Notes on a 72-residue minibinder against a cysteine hydrolase family protein

The target was a cysteine hydrolase family protein from Bacillota; the sequence used may be one domain of it. Nothing here was measured: the structures were predicted, and each verdict on binding was computed from how the interface looked in them.

Target sequence: MPVIYIRHESLQGTFFNPNTDGEQIHHDIKPLDTETVIVKHEPNSFYETDLQNKLVENEITELVVCGMMTHMCIDTTIRAAKDYGYEITLISDGCATKDLEWNGVTLPASLIQSTYMASLNQKFANIKLGAEIF

Starting binder sequence: NRPGWALIPILPPLKDLSKTEQDRRLAAEMRAKLHPVLSLLAVAEGRDEKAVVEPDADGEYLDARPVPPDAN

The site on the target was mostly nonpolar. Two of its strands, around I4 to H8 and E62 to C66, formed the middle, with M1, I91, I133 and F134 nearby and a more polar loop from D93 to D99 at one side. The binder's first strand, W5 to L11, ran between those two strands. Its A6, I8 and I10 made backbone hydrogen bonds to the E62 to M68 stretch, and its L7, P9 and L11 made them to the P2 to H8 stretch. The binder's long helix, carrying L26 to E45, covered the rest. Each step below was tried on the incumbent, the best design up to that point.

Step 1 made the swaps P12R/L38F/D63R. The modelled interface improved, and all three were carried forward. Binder P12 had touched target M68, and R12 touched M69 instead. L38 had met I29, while F38 lay against V3 and Y5. D63 had no steady partner, but R63 reached Y5. The larger, aromatic F38 probably covered more nonpolar surface, though the whole pose shifted and the three swaps could not be separated.

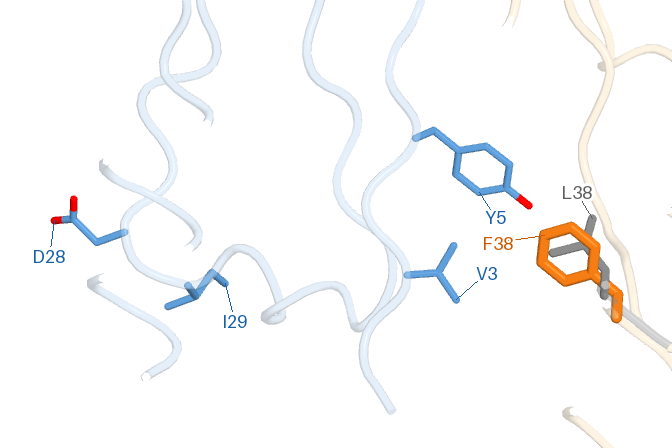
Close-up of L38F, with the old side chain in gray, the new one in orange and target residues V3, Y5, D28 and I29 in blue. Throughout, dashed lines are the polar contacts of just the one model drawn; the description keeps to bonds found in a majority of the models.

Step 2 tried A6E/E29H. The predicted effect was strongly negative, and the incumbent stayed. A6 was a small strand residue against target I60. E6 kept the backbone bonds to E62 and V64, and its side chain bonded to the backbone of I4, yet it also pressed a charge against nonpolar I4 and I60, which may have been costly. On the helix, E29 had rested on A96, and H29 hardly reached it.

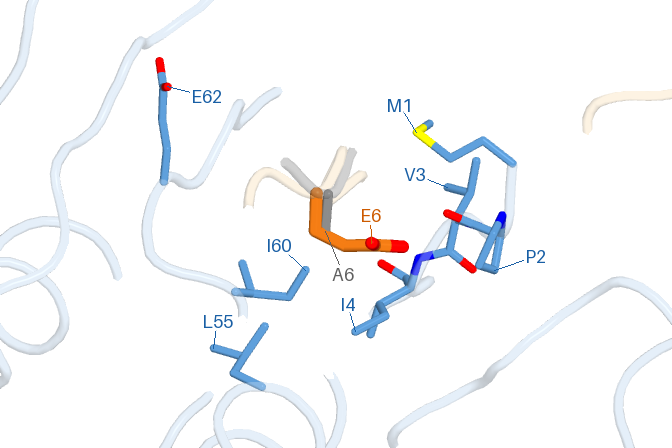
Close-up of A6E, with target residues M1, P2, V3, I4, L55, I60 and E62.

Step 3 combined L7K/E45Y/A64M. This was computed to be highly unfavorable, and nothing was kept. In the incumbent, L7 sat among target M1, V3 and V64, the side chain of E45 bonded to the backbone of M1, and the backbone of A64 bonded to Y5. The variant's predicted placement was too uncertain to read new contacts from. A lysine charge among those nonpolar neighbors of L7 is a likely problem, but the other two swaps may have contributed.

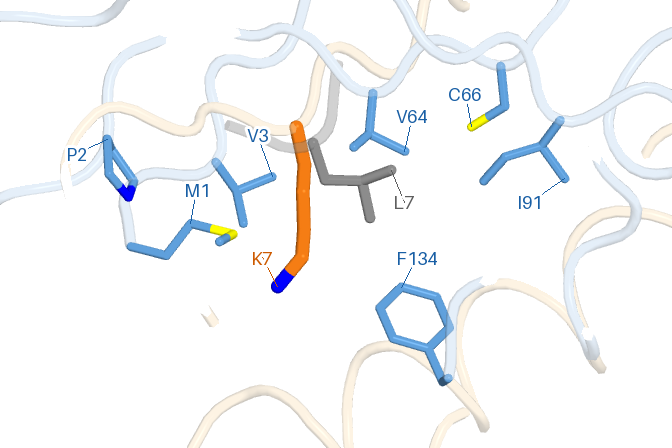
Close-up of L7K, with target residues M1, P2, V3, V64, C66, I91 and F134.

Step 4 tested R2A/L7I/R12K. The modelled interface deteriorated, so the incumbent was retained. I7 kept its backbone bonds to P2 and I4 and its contact with M1 and V3, but traded V64 for F134. K12 touched M68 rather than M69, and residue 2 had no steady contact either way. Elsewhere, L11 came away from Y5 and E45 lost its bond to the backbone of M1; those losses may explain the result better than any swapped residue does.

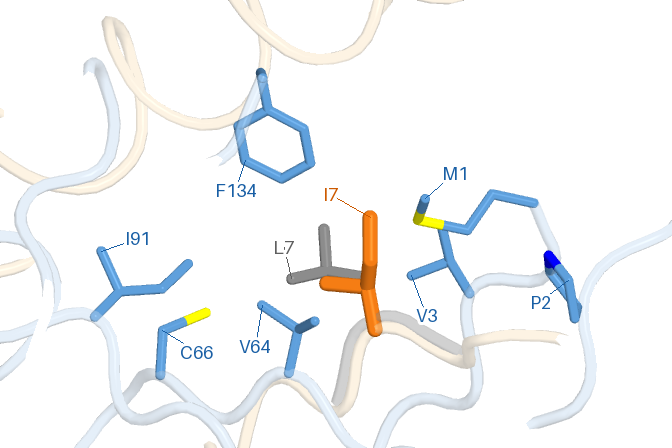
Close-up of L7I, with target residues M1, P2, V3, V64, C66, I91 and F134.

Step 5 paired P9R/R63Q. By prediction the interface became much worse, and both swaps were dropped. P9, in the middle of the strand, had packed against target V3, Y5 and C66. R9 held the backbone bond to I6 and added one to I4, but lost V3. Q63 no longer touched Y5. A long, charged side chain probably suited that nonpolar spot less well than compact proline, although the loss at 63 came with it.

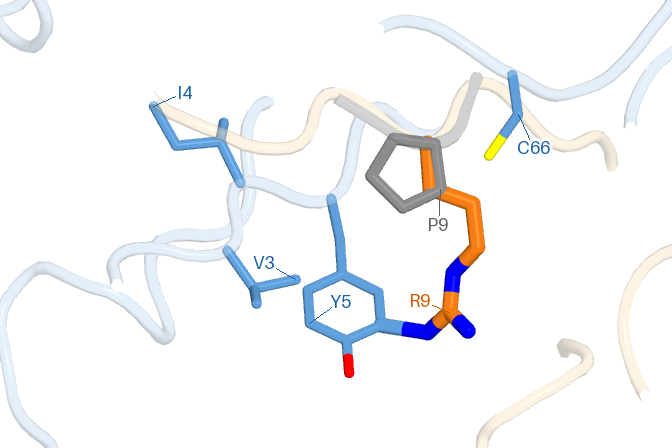
Close-up of P9R, with target residues V3, I4, Y5 and C66.

Step 6 brought in G4A/W5L/L11M/R12K. It was computed to be unfavorable, and the incumbent stood. W5 had covered M1, E62, V64 and I133 and hydrogen-bonded to E62; L5 kept the first three contacts but lost I133 and the bond. A4 gained I60 while giving up its backbone bond to E62. M11 left Y5 for M68, and K12 again met M68 instead of M69. The smaller leucine at 5 probably covered less of the target, but four swaps were mixed here.

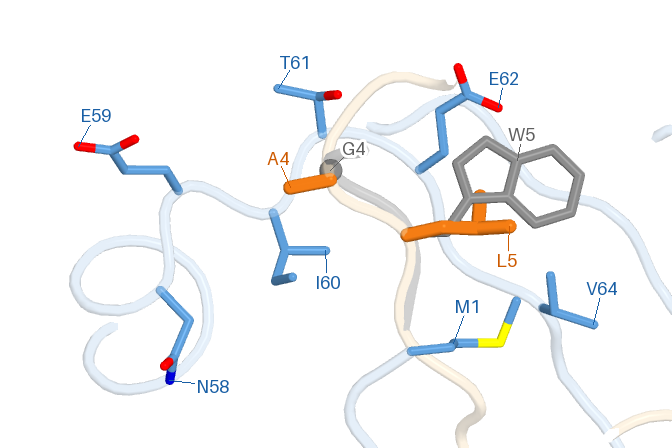
Close-up of W5L and G4A, with target residues M1, N58, E59, I60, T61, E62 and V64.

Step 7 changed L7F/P9W/F38I. The predicted effect was negative, and large; none of the three was adopted. F7 actually gained contact with C66 and I91, so its contacts do not account for the drop. W9 lost V3, though it kept Y5 and C66. I38 touched nothing steadily, where F38 had held V3 and Y5, perhaps because isoleucine is smaller. The contacts of L11 with Y5 and of R12 with M69 also disappeared.

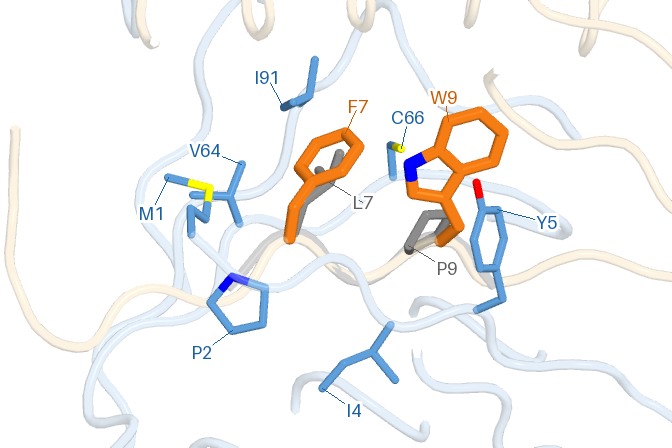
Close-up of L7F and P9W, with target residues M1, P2, I4, Y5, V64, C66 and I91.

Step 8 joined L7Q/L34E/F38W/L41M. The modelled interface deteriorated sharply, and the incumbent was kept. Before the swaps, L7 packed on M1, V3 and V64, L34 on C66, F38 on V3 and Y5, and L41 on M1 and F134. The new placement was not reliable enough to show what replaced them. Polar Q7 and charged E34 were probably poor substitutes for nonpolar leucines, while the parts played by W38 and M41 stayed unknown.

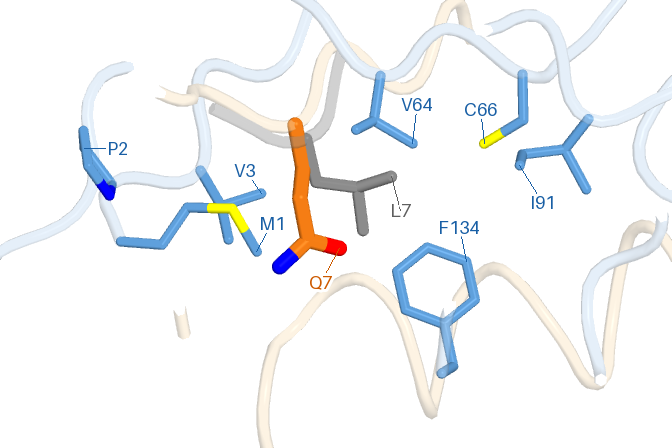
Close-up of L7Q, with target residues M1, P2, V3, V64, C66, I91 and F134.

Step 9 made R31K/V43E, both on the helix. The modelled interface improved, and the pair joined the incumbent. Neither position touched the target steadily before or after, and the one recorded change nearby was a loss, of the contact between L7 and M1. The contacts therefore do not explain this gain.

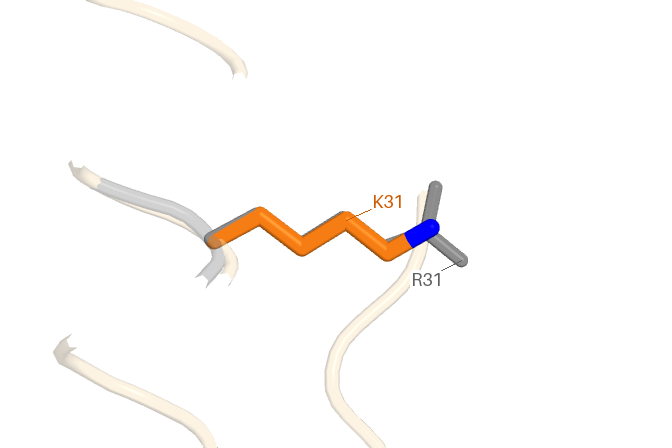
Close-up of R31K, with no target residue close enough to be drawn.

Step 10 introduced K19Q/P36R/K50R/P66F. These were computed to be favorable together, and all four were carried forward. Only position 36 came near the target: P36 had no steady contact, and R36 lay at the margin of D93 and A131. Its positive charge near negative D93 might have helped a little, but the contact was faint. Q19, R50 and F66 had no steady partners, and F38 kept V3 while losing Y5, so most of the gain remained unexplained.

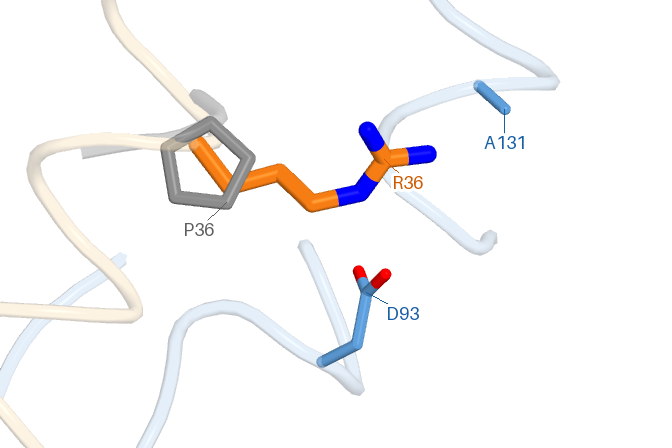
Close-up of P36R, with target residues D93 and A131.

Step 11 tried Q22R/D56N/Y61F. The predicted effect was neutral, and the incumbent stayed. Q22 had hydrogen-bonded to D99, which R22 scarcely reached. D56 had paired with R7 through opposite charges; uncharged N56 was left only a faint contact. Y61 had packed on R7 and bonded through its side chain to the backbone of H8, whereas F61 packed on both without that bond. Since three polar links went at no net cost, the model seemed to give them modest weight, or something offset them.

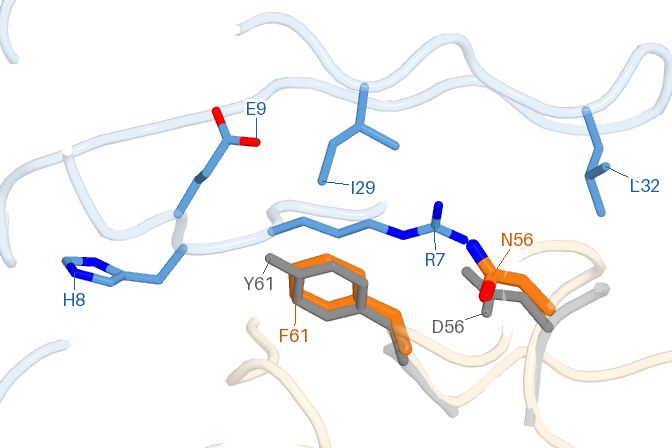
Close-up of Y61F and D56N, with target residues R7, H8, E9, I29 and L32.

Step 12 combined L11F/L26D/Y61F. The modelled interface deteriorated, and the swaps were set aside. F11 held the same contact with Y5 and the same backbone bonds to I6 and H8 as L11. F61 packed on R7, H8 and E9. The clearest loss was on the helix, where L26 had covered M68, A96 and T97 and D26 only grazed K98. A short, charged side chain was probably a poor replacement there.

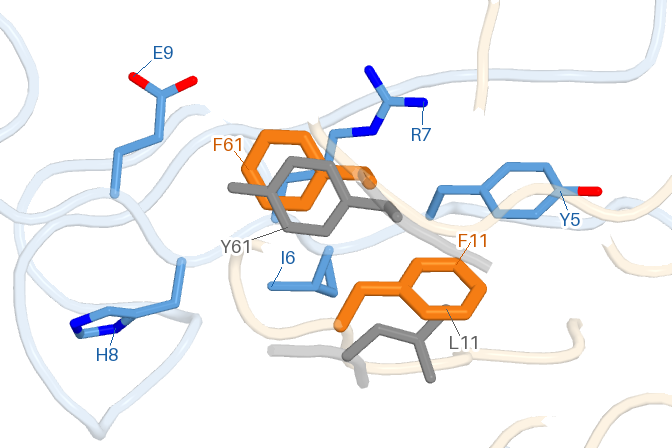
Close-up of L11F and Y61F, with target residues Y5, I6, R7, H8 and E9.

Step 13 put together L34G/L41V/Y61Q/R63H. It was computed to be strongly unfavorable, and the incumbent held. R63 had packed on E35 and formed a salt bridge with it, while H63 had no steady contact. V41 gave up M1 and F134 for V3. Q61 bonded to R7 instead of the backbone of H8, and G34 dropped a contact with C66 that was already faint. Losing the charge pair with E35 may have hurt, but it was not tested alone.

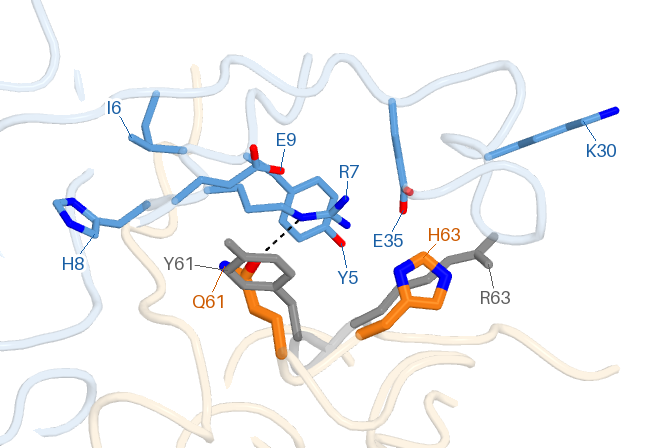
Close-up of Y61Q and R63H, with target residues Y5, I6, R7, H8, E9, K30 and E35.

Step 14 tested A6E/R12E/L26I/L34A. The predicted effect was negative, and the incumbent was unchanged. E6 again kept its backbone bonds, and its side chain bonded to the backbone of V3, but it was crowded by P2, V3, I4 and I60, mostly nonpolar company for a charge. E12 kept M68 and lost H8. I26 exchanged M68, A96 and T97 for M69 and K98, and A34 touched nothing.

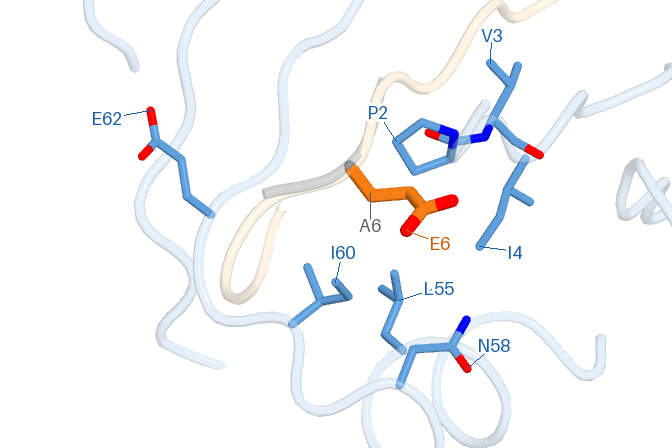
Close-up of A6E, with target residues P2, V3, I4, L55, N58, I60 and E62.

Step 15 made L11I/L17A/F38L/A64I. The modelled interface deteriorated badly, and all four were rejected. I11 kept every contact of L11. A17 lost M68 and L38 lost V3, plausibly because both side chains were smaller than those they replaced. I64 packed on Y5 but no longer made its backbone bond there. The salt bridge between D56 and R7 was also missing.

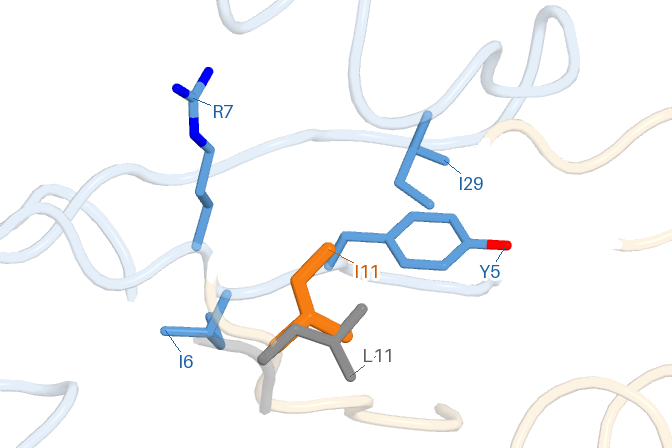
Close-up of L11I, with target residues Y5, I6, R7 and I29.

Step 16 changed four helix residues, L26F/M30V/L34K/L40I. By prediction this was far worse, and the incumbent remained. L26 had covered M68, A96 and T97, M30 had met G67 and M68, L40 had packed on G130, A131 and F134, and L34 had brushed C66. No dependable placement emerged for the variant. The charge of K34 could have disturbed a mostly nonpolar face, but the swaps could not be told apart.

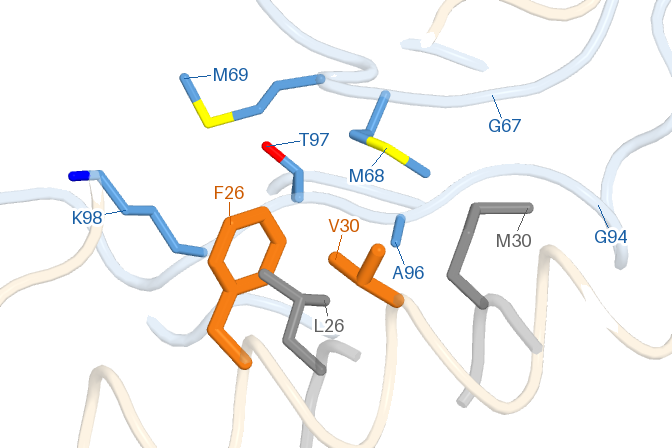
Close-up of L26F and M30V, with target residues G67, M68, M69, G94, A96, T97 and K98.

Step 17 tried I8L/I10K/E45K/A64L. The predicted effect was heavily negative, and nothing was kept. I8 had packed on I4, I6 and L63, and I10 on I6, I74 and T77, both with backbone bonds to the target. E45 had bonded to the backbone of M1, and the backbone of A64 to Y5. The variant's own placement could not be trusted. A lysine charge at 10, among isoleucines, was the likeliest fault.

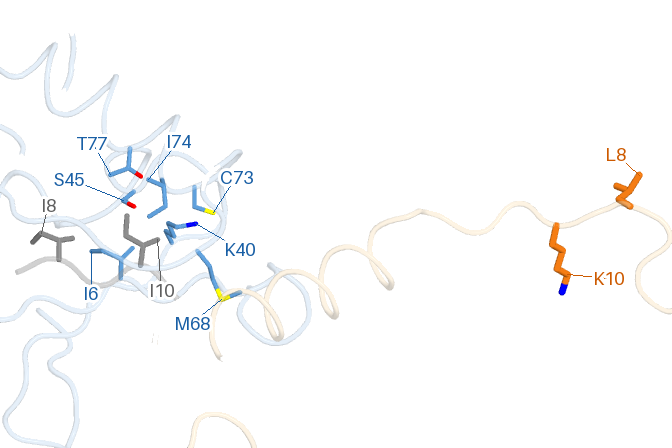
Close-up of I10K and I8L, the variant laid onto the earlier design's pose, with target residues I6, K40, S45, M68, C73, I74 and T77.

Step 18 made R2K/P13N. The modelled interface was essentially unchanged, and the incumbent stayed. R2 had only grazed I133, whereas K2 packed on M1. N13, like P13, stayed at the margin of H8. Both were loop residues with weak contacts, which may be why so little changed.

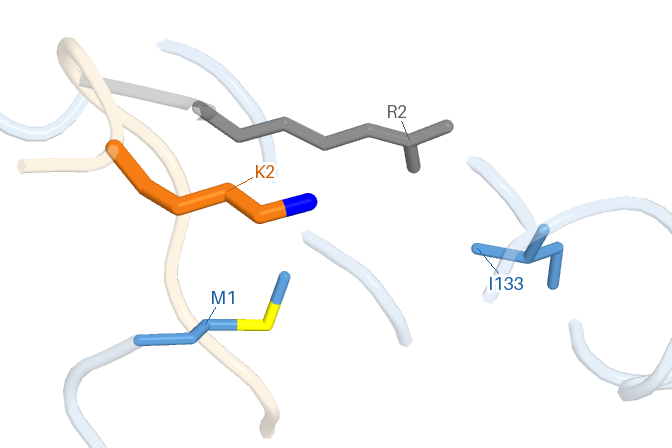
Close-up of R2K, with target residues M1 and I133.

The best design overall was the incumbent from step 10, carrying P12R/L38F/D63R, R31K/V43E and K19Q/P36R/K50R/P66F. It was predicted to be far better than the starting design.

Final binder sequence: NRPGWALIPILRPLKDLSQTEQDRRLAAEMKAKLHRVFSLLAEAEGRDERAVVEPDADGEYLRARFVPPDAN

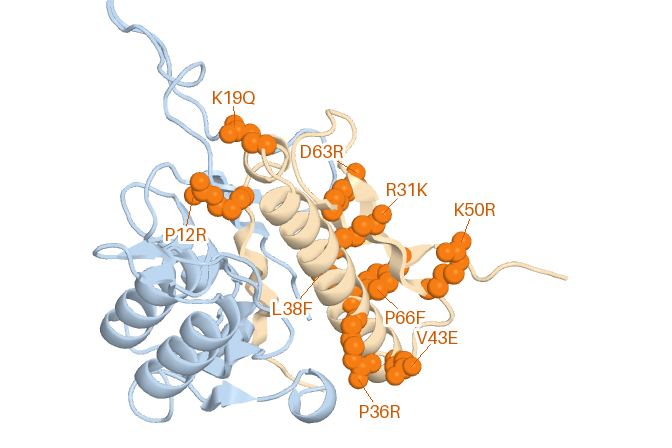
The whole final complex, target in pale blue and binder in pale orange, with the side chains that differ from the start shown as orange spheres.

Taken together, the predictions favored a binder strand that bonded through its backbone to both neighboring target strands and carried compact, nonpolar side chains. Leucine at 7 suited M1, V3 and V64 best among those tried: lysine, glutamine and phenylalanine all came in much worse designs, isoleucine in a worse one. Proline at 9, isoleucine at 10 and small alanine at 6 were also best left alone, with charge the main thing to avoid. Tryptophan at 5 gave broad cover over M1, E62 and V64. At 11, phenylalanine and isoleucine kept leucine's contacts, so the trials said little about that position.

On the helix, the predictions favored phenylalanine at 38 against V3, and leucine at 26, 40 and 41 against M68, A131 and F134. Smaller residues at 38 lost their hold, and aspartate at 26 lost nearly all of its contact. Around the edge, R63 opposite E35 and E45 at the backbone of M1 looked worth keeping, while the polar links of Q22, D56 and Y61 could be given up together without a predicted penalty. Arginine at 12 was kept, since lysine and glutamate there appeared only in worse designs. Nearly all these swaps came in groups, so each lesson is a lean, not a proof, and some of the gain came from positions that never touched the target.